# Reading the interface between a minibinder and an SRPBCC protein

The surface this binder covers is largely hydrophobic: a helical stretch rich in leucine, valine and alanine, with neighbouring strands and loops and a few polar side chains. It belongs to the target, an SRPBCC family protein from Actinomycetes. The binder is a helical protein of 94 residues.

Target sequence: MREINRSAIASTSREAAFAYLDDYRNVPQWMFGITRFEPRGEITSGLGATYDATMQIGPKALTSVVHVTEWVPDERLTLESVEGLSNSSTWSFVDLDEGQTRLDVIFRYSLPGGIAGKLLGAVVEPVVGQAIRHTESTLRSQLEAAQRR

Starting binder sequence: DEEELTFEEKMEIVDDTYDGLIAFYEDGDADPLYDILKKYENVDSMFWFYVRFWIVLFILAVAKGNDEKFKKVLEEFRATFDKYFDKEKKKQLQ

Predicted complex (target, then binder):
């Protein structure tokens, strides 16, 4: 089990931040590389929601199925996928004074055993770390722009 | 940050990565890939991000034991970056 943690502060309420992330239609606007994020069934938010996702990295399109496995309104949201690497991301929202919210993300992933897993460990952390940095920067900008509307 | 690597460094990275991918697949020798990853570990550029992303795709293909998928990913890697270098050469001539 490997873990990457990152935090940022956005000038928005916790409720507005959670509502923005919980709306699947917004995901391509803030999650790095995502070009499609559509409900697989009739559930469009909340625990048990499932989405078909497409990540476009340069000329390569990767598809996966994303599951909402934890959903606590205005507090926490966990997304899981088993395509490629088993992974999860937990997004937490902590009220700060003065109309600000701290956004915490914990990204977790498991590596296969053997030499492939050791090599993946050397590559995945910097690659995912960079993608998470971009995602968090974009998310903060989007939340702050939405607040000014 | 995208200017951190010269054109020649980018070509060397792609050539060395291609050779390292082959060494890993054919011989089980991960050392060439580890060497490249170490050599450029502090480079913060989108070019290097894409190369490392391709390395992840390759290793996942190997881990699934699909020889056809591995060979396809390797061909796509070479073709993708050959096309990139062709475009960059045209910019330098203009």
């Amino acid at each position: 089990m490997r873990e990457i943690n990152r935090s940022a502060i956005a000038s928005t309420s916790r409720e507005a931040a959670f509502a923005y992330l919980d709306d699947y239609r917004n995901v391509p606007q803030w999650m790095f590389g995502i070009t499609r994020f559509e409900p697989r069934g009739e559930i469009t938010s909340g625990l048990g929601a499932t989405y078909d996702a497409t990540m476009q990295i340069g000329p390569k399109a990767l598809t996966s199925v994303v599951h909402v496995t934890e959903w606590v309104p205005d507090e926490r949201l966990t997304l899981e996928s088993v395509e490629g690497l088993s992974n999860s991301s937990t997004w937490s929202f902590v009220d700060l004074d003065e109309g600000q919210t701290r956004l915490d993300v914990i990204f977790r992933y498991s590596l296969p055993g053997g030499i492939a897993g050791k090599l993946l460990g050397a590559v995945v952390e910097p690659v995912v770390g960079q993608a998470i940095r971009h995602t968090e920067s974009t998310l903060r900008s989007q939340l702050e722009a939405a607040q000014r509307r | 940050d995208e200017e951190e690597l010269t054109f020649e460094e980018k070509m060397e990275i792609v050539d060395d990565t291609y050779d390292g991918l082959i060494a890993f697949y054919e011989d089980g020798d991960a050392d060439p890939l580890y060497d490249i990853l170490k050599k450029y570990e502090n480079v913060d550029s989108m070019f290097w991000f894409y190369v490392r992303f391709w390395i992840v795709l390759f290793i996942l293909a190997v881990a699934k034991g699909n020889d056809e998928k591995f060979k396809k990913v390797l061909e796509e890697f070479r073709a993708t970056f050959d096309k990139y270098f062709d475009k960059e050469k045209k910019k330098q001539l203009q």

Every structure here, and every gain, loss or tie, is a computational estimate rather than a measurement. Each candidate carries one or two swaps in the binder and is compared with the template, the best design up to that point.

## Y to M at position 50, V to I at position 62

Both sites lie in the binder's third helix, which supplies most of the interface. Y50 rests against target I57, while V62 has no consistent contact. What do a flexible methionine and a slightly larger isoleucine change?

Prediction: The effect is about neutral, and the template stays. M50 still meets target I57, and I62 makes no lasting contact, while the second helix trades some contacts for others. Position 50 apparently does not need a ring.

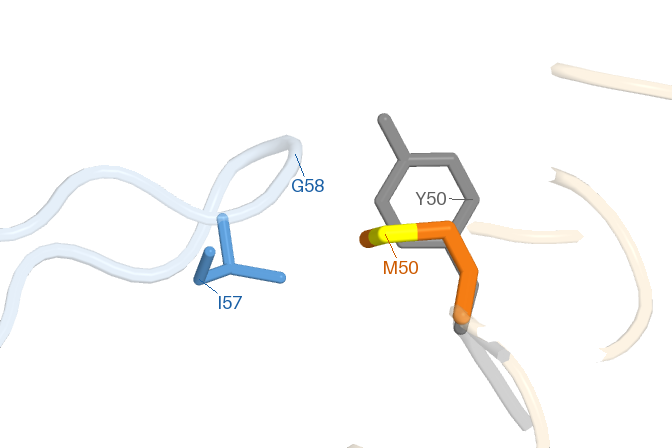
Y to M at position 50 near target I57 and G58, with the old side chain gray, the new one orange and target residues blue. Here and below, any dashes link polar atoms that lie close in one sampled model; the text follows the consensus of the predictions, so the two can differ.

## S to Q at position 45, M to N at position 46

Loop residue S45 grazes target Q130, and M46, in the third helix, lies against target F32. How do two amides fare here?

Prediction: The pair is predicted to impair binding and is dropped. Q45 finds no stable partner, and N46 only brushes Q130. Losing methionine's nonpolar contact with F32 is a plausible cause.

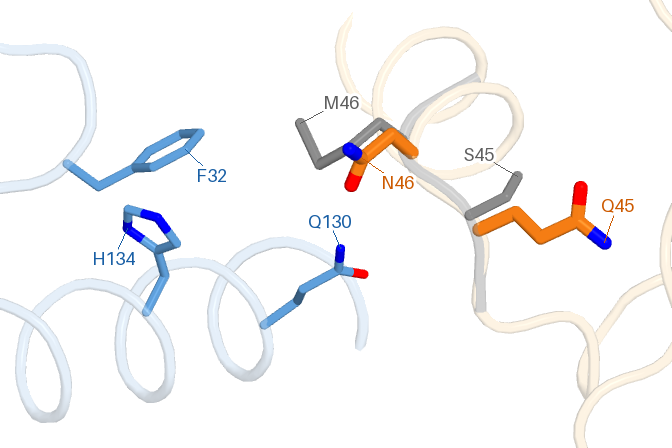
S to Q at position 45 and M to N at position 46, with target F32, Q130 and H134.

## L to F at position 33, F to Y at position 49

L33, in the second helix, touches target L119. F49, in the third, sits among target F32, V127 and Q130. What follows from adding a ring to one and a hydroxyl to the other?

Prediction: The predicted effect is negative, so neither is kept. F33 retains L119, and Y49 holds the old contacts and adds target I57. These contacts do not explain the decline, though a hydroxyl may sit poorly among nonpolar neighbours.

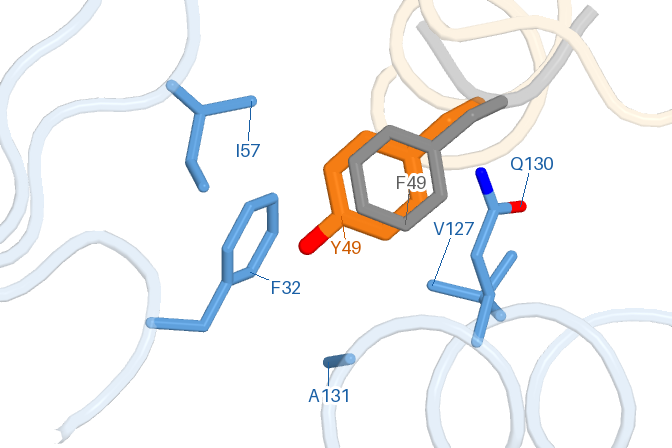
F to Y at position 49, with target F32, I57, V127, Q130 and A131.

## A to P at position 30, D to E at position 44

A30, in the second helix, contacts target I115, and loop residue D44 only skims target Q130. Do a rigid proline and a longer acid matter?

Prediction: Together they are predicted to improve binding, and this candidate becomes the template. P30 stays on I115. E44 hydrogen-bonds to Q130 through a backbone group and forms a salt bridge with target R133. Extra reach may help, but the proline could equally be responsible.

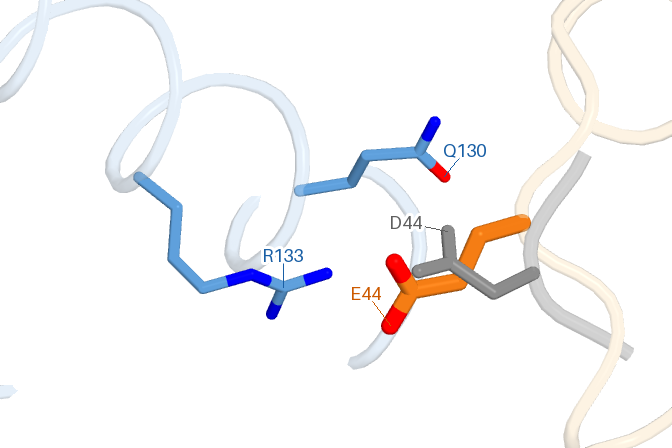
D to E at position 44, with target Q130 and R133.

## Y to L at position 50, W to Y at position 54

In the third helix, Y50 now touches target I57 and G58, and W54 leans on target K60. What happens when both shrink?

Prediction: The effect is positive, and both swaps carry forward. L50 contacts target I57 and P59, while Y54 keeps K60. Smaller side chains may fit this strand and loop more comfortably, although neither swap is tested alone.

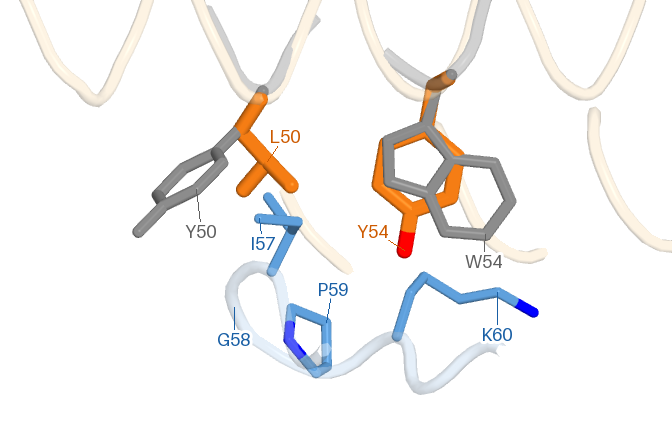
Y to L at position 50 and W to Y at position 54, with target I57, G58, P59 and K60.

## F to Q at position 49, L to I at position 57

The template's F49 spans target F32, I57, V127, Q130 and A131. Two turns along, binder L57 meets target K60 and L62. How do an amide and a leucine isomer compare?

Prediction: The effect is strongly negative, and the template stands. Q49 keeps only a hydrogen bond to Q130, and binder I57 has no persistent contact. One polar bond probably cannot replace so much nonpolar packing.

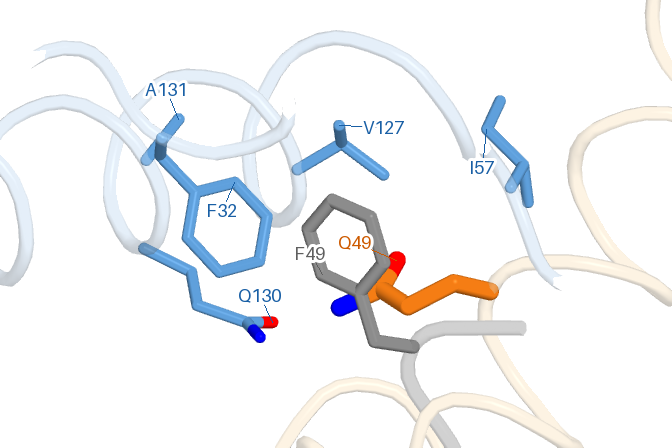
F to Q at position 49, with target F32, I57, V127, Q130 and A131.

## E to K at position 44, F to I at position 49

E44 engages target Q130 and R133, while F49 covers the patch around target F32 and V127. What comes of reversing the charge and exchanging the ring for a branched chain?

Prediction: This candidate is predicted to impair binding sharply and is discarded. K44 keeps the backbone hydrogen bond but loses the salt bridge, and I49 touches only Q130. The uncovered patch may be costly, as may a positive charge near R133.

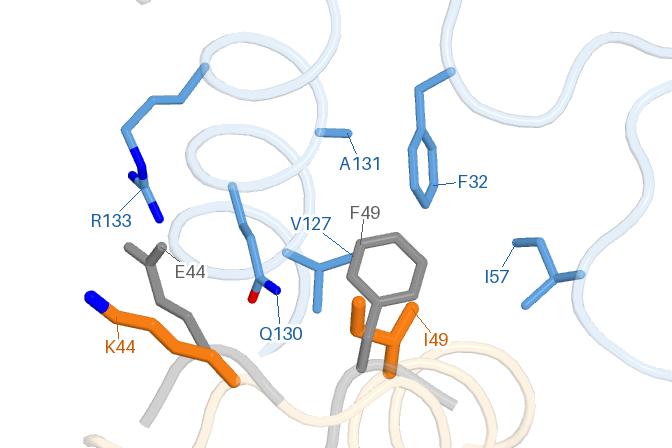
E to K at position 44 and F to I at position 49, with target F32, I57, V127, Q130, A131 and R133.

## V to D at position 56

V56, midway along the third helix, nestles against target L120, V123 and V124. How does an acid of similar size behave?

Prediction: The predicted effect is severely negative, so valine stays. No reliable bound arrangement emerges. Aspartate would presumably have to shed water and bury its charge among hydrocarbon side chains that offer no compensation.

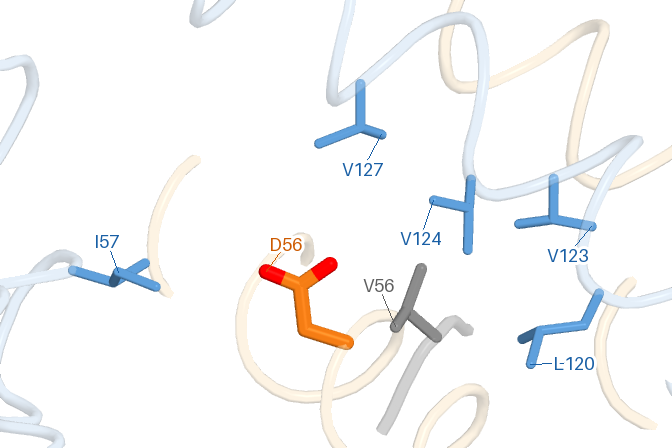
V to D at position 56, with target I57, L120, V123, V124 and V127.

## R to W at position 52, A to Y at position 63

In the third helix, R52 lies along target V123 and V127 and hydrogen-bonds to Q130. A63 lightly touches target P112 and A116. What do two large aromatics do?

Prediction: They are predicted to impair binding greatly and are rejected. The binder's placement becomes uncertain, leaving no contacts to interpret. Tryptophan may fail to copy arginine's flexible reach, or tyrosine may crowd the target.

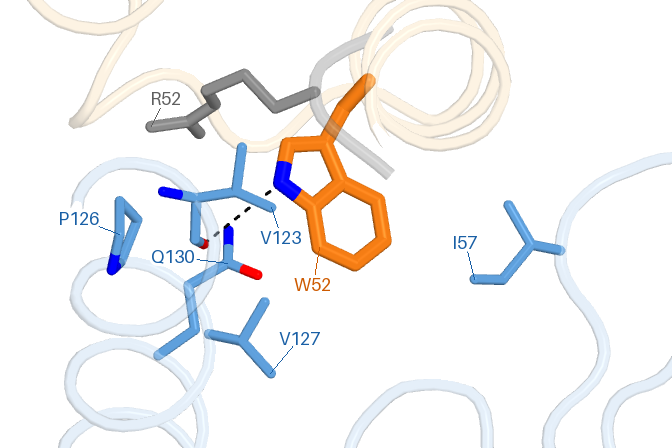
R to W at position 52, with target I57, V123, P126, V127 and Q130.

## E to N at position 44

E44 packs against target Q130, shares a backbone hydrogen bond with it and pairs with target R133. Does a shorter, uncharged residue make a difference?

Prediction: Predicted binding is essentially unchanged, and E44 is retained. N44 preserves only the backbone hydrogen bond. The salt bridge therefore seems dispensable, which cautions against crediting it for the earlier gain.

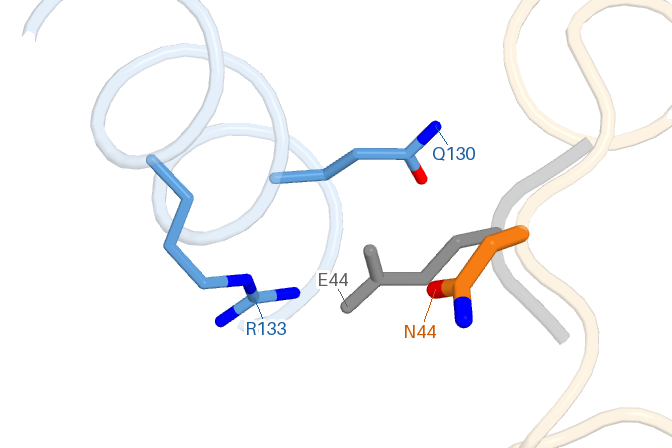
E to N at position 44, with target Q130 and R133.

## R to N at position 52, L to I at position 57

R52 reaches across target V123 and V127 to Q130, and binder L57 contacts target K60 and L62. What results from shortening one and moving the other's branch point?

Prediction: A large negative effect leaves the template in place. The model cannot position this candidate with confidence. Asparagine lacks arginine's long hydrocarbon stem, which may matter, but isoleucine at 57 also appeared in an earlier steep decline.

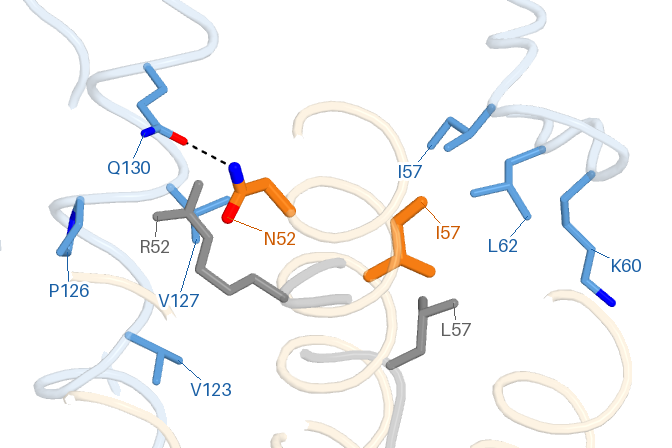
R to N at position 52 and L to I at position 57, with target I57, K60, L62, V123, P126, V127 and Q130.

## S to Y at position 45, F to L at position 49

S45 sits at the fringe of target Q130, while F49 bridges target F32, I57, V127, Q130 and A131. What if the loop gains a ring and the helix loses one?

Prediction: The swaps are predicted to impair binding and are set aside. Y45 makes no dependable contact. L49 keeps target F32, I57 and V127 but misses Q130 and A131, and binder M46 slips off F32. Leucine seems to fill the site only partly.

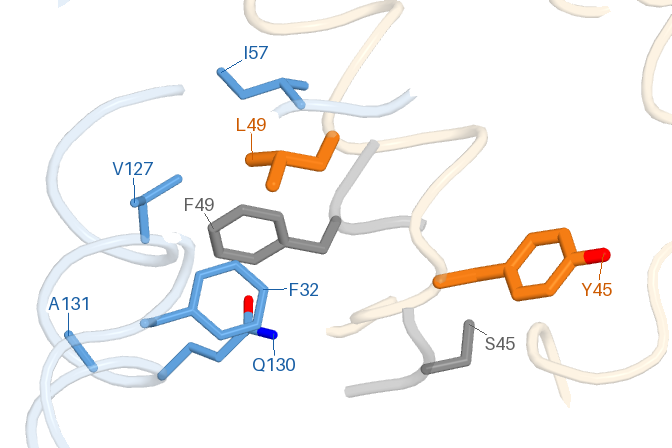
S to Y at position 45 and F to L at position 49, with target F32, I57, V127, Q130 and A131.

## V to I at position 56

V56 faces target L120, V123 and V124. What does one extra carbon do here?

Prediction: The predicted effect is positive, giving a new template. I56 keeps those neighbours and also reaches target V127. This swap stands alone, so the gain is its own, probably from filling spare room in the nonpolar site that aspartate suits so poorly.

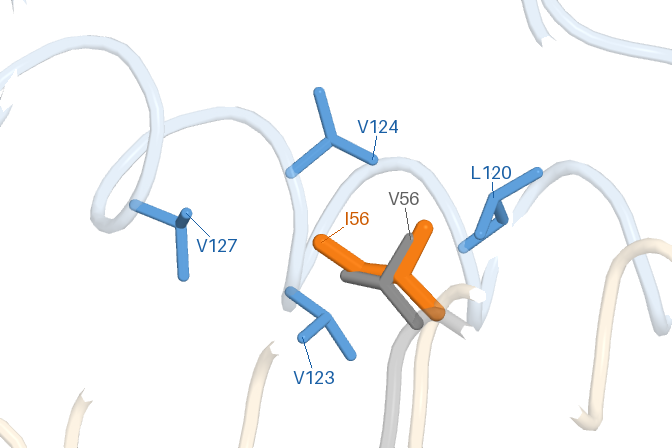
V to I at position 56, with target L120, V123, V124 and V127.

## S to E at position 45, L to F at position 60

S45 has only a glancing contact with target Q130. Binder L60, late in the third helix, fits against target G84, L85 and L120. How do an acid and a ring perform?

Prediction: Their effect is heavily negative, and the template is kept. E45 engages nothing consistently, and F60 merely grazes L85 and L120. A flat, rigid ring may be unable to settle where leucine does.

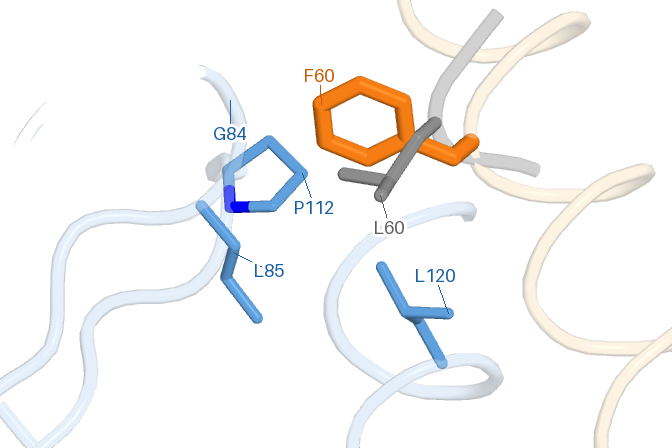
L to F at position 60, with target G84, L85, P112 and L120.

## F to V at position 53, I to L at position 59

In the third helix, F53 contacts target I57, K60 and L62, while I59 contacts target A116, L119 and L120. What do a much smaller residue and an isomer bring?

Prediction: This pair is predicted to improve binding and enters the template. V53 only brushes L62, and L59 keeps L119 and L120. Although binder F24 picks up target I115, the thinner contacts do not explain the gain. Relief of crowding is one possibility.

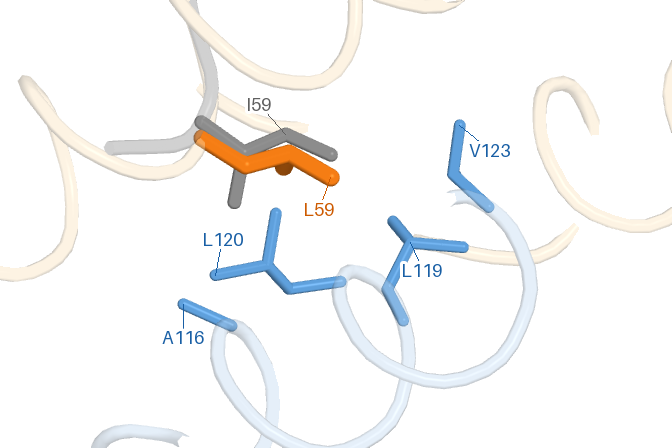
I to L at position 59, with target A116, L119, L120 and V123.

## F to I at position 49, A to L at position 63

F49 rests on target F32, I57, V127 and Q130, and A63 now sits against target P112. What happens with branched chains at both?

Prediction: The effect is strongly negative, so both are dropped. I49 loses target I57 and V127, while L63 still touches just P112. Binder I56 also loses V127. Isoleucine again appears to cover too little, though added bulk at 63 may contribute.

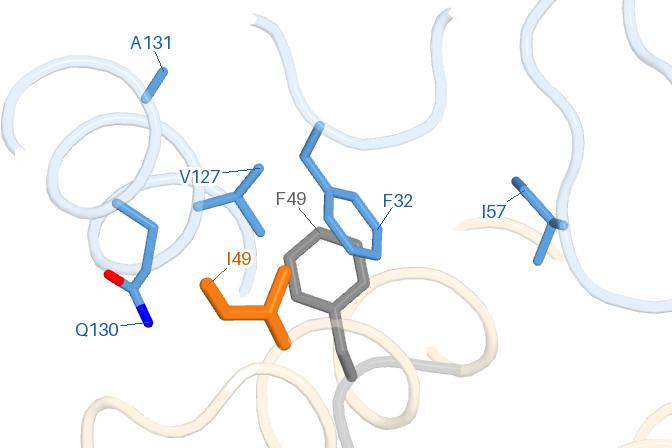
F to I at position 49, with target F32, I57, V127, Q130 and A131.

## R to N at position 52, L to K at position 60

R52 contacts target V123, V127 and Q130, and binder L60 lies against target G84 and L120. How do a short amide and a lysine fare?

Prediction: They are predicted to impair binding severely, and the template holds. As with every replacement of R52, no trustworthy complex emerges. Losing arginine is a likely cause, but a charge beside target L120 could also be costly.

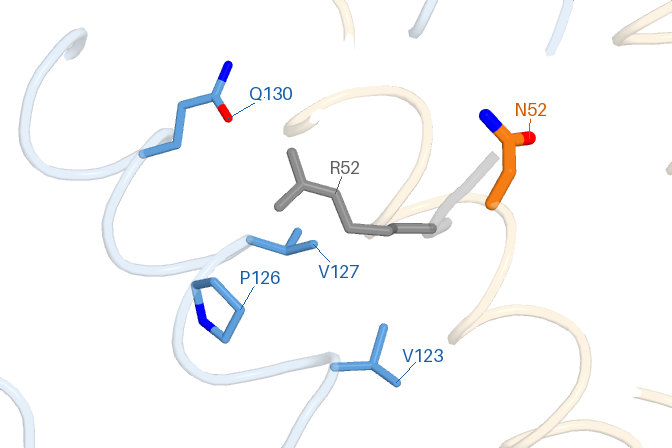
R to N at position 52, laid onto the earlier design's pose, with target V123, P126, V127 and Q130.

## The resulting design

The best design carries P30, E44, L50, V53, Y54, I56 and L59. It is predicted to bind far better than the starting binder, with a confidently modelled interface.

Final binder sequence: DEEELTFEEKMEIVDDTYDGLIAFYEDGDPDPLYDILKKYENVESMFWFLVRVYIILFLLAVAKGNDEKFKKVLEEFRATFDKYFDKEKKKQLQ

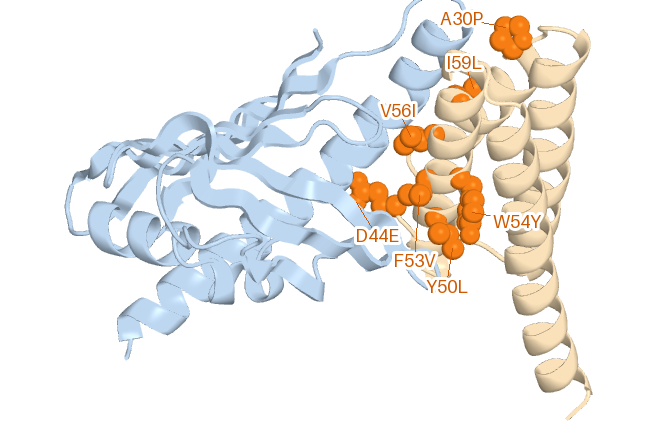
The final complex, with the target pale blue, the binder pale orange and side chains that differ from the start as orange spheres.

## What this target wants from a binder

The predictions favor nonpolar coverage of the target's helical stretch from I115 to V127. Binder F24, P30, L33, Y34 and L37 cover part of it, while I55, I56, L59 and L60 extend the contact from the third helix. The clearest evidence is at position 56, where isoleucine beats valine and aspartate is strongly disfavored.

They also favor phenylalanine at binder position 49, between target F32, I57 and V127, and arginine at 52, crossing V123 and V127 to Q130. Methionine at 46, leucine at 57 and 60, and a small residue at 63 look worth keeping, although all these preferences rest on paired swaps.

Binder positions 50, 53 and 54 accept smaller side chains, and 44 takes glutamate or asparagine about equally. In the modelled interface, the things to avoid are charge against the hydrophobic face, extra bulk at 60 or 63, and any loss of reach at 49 or 52.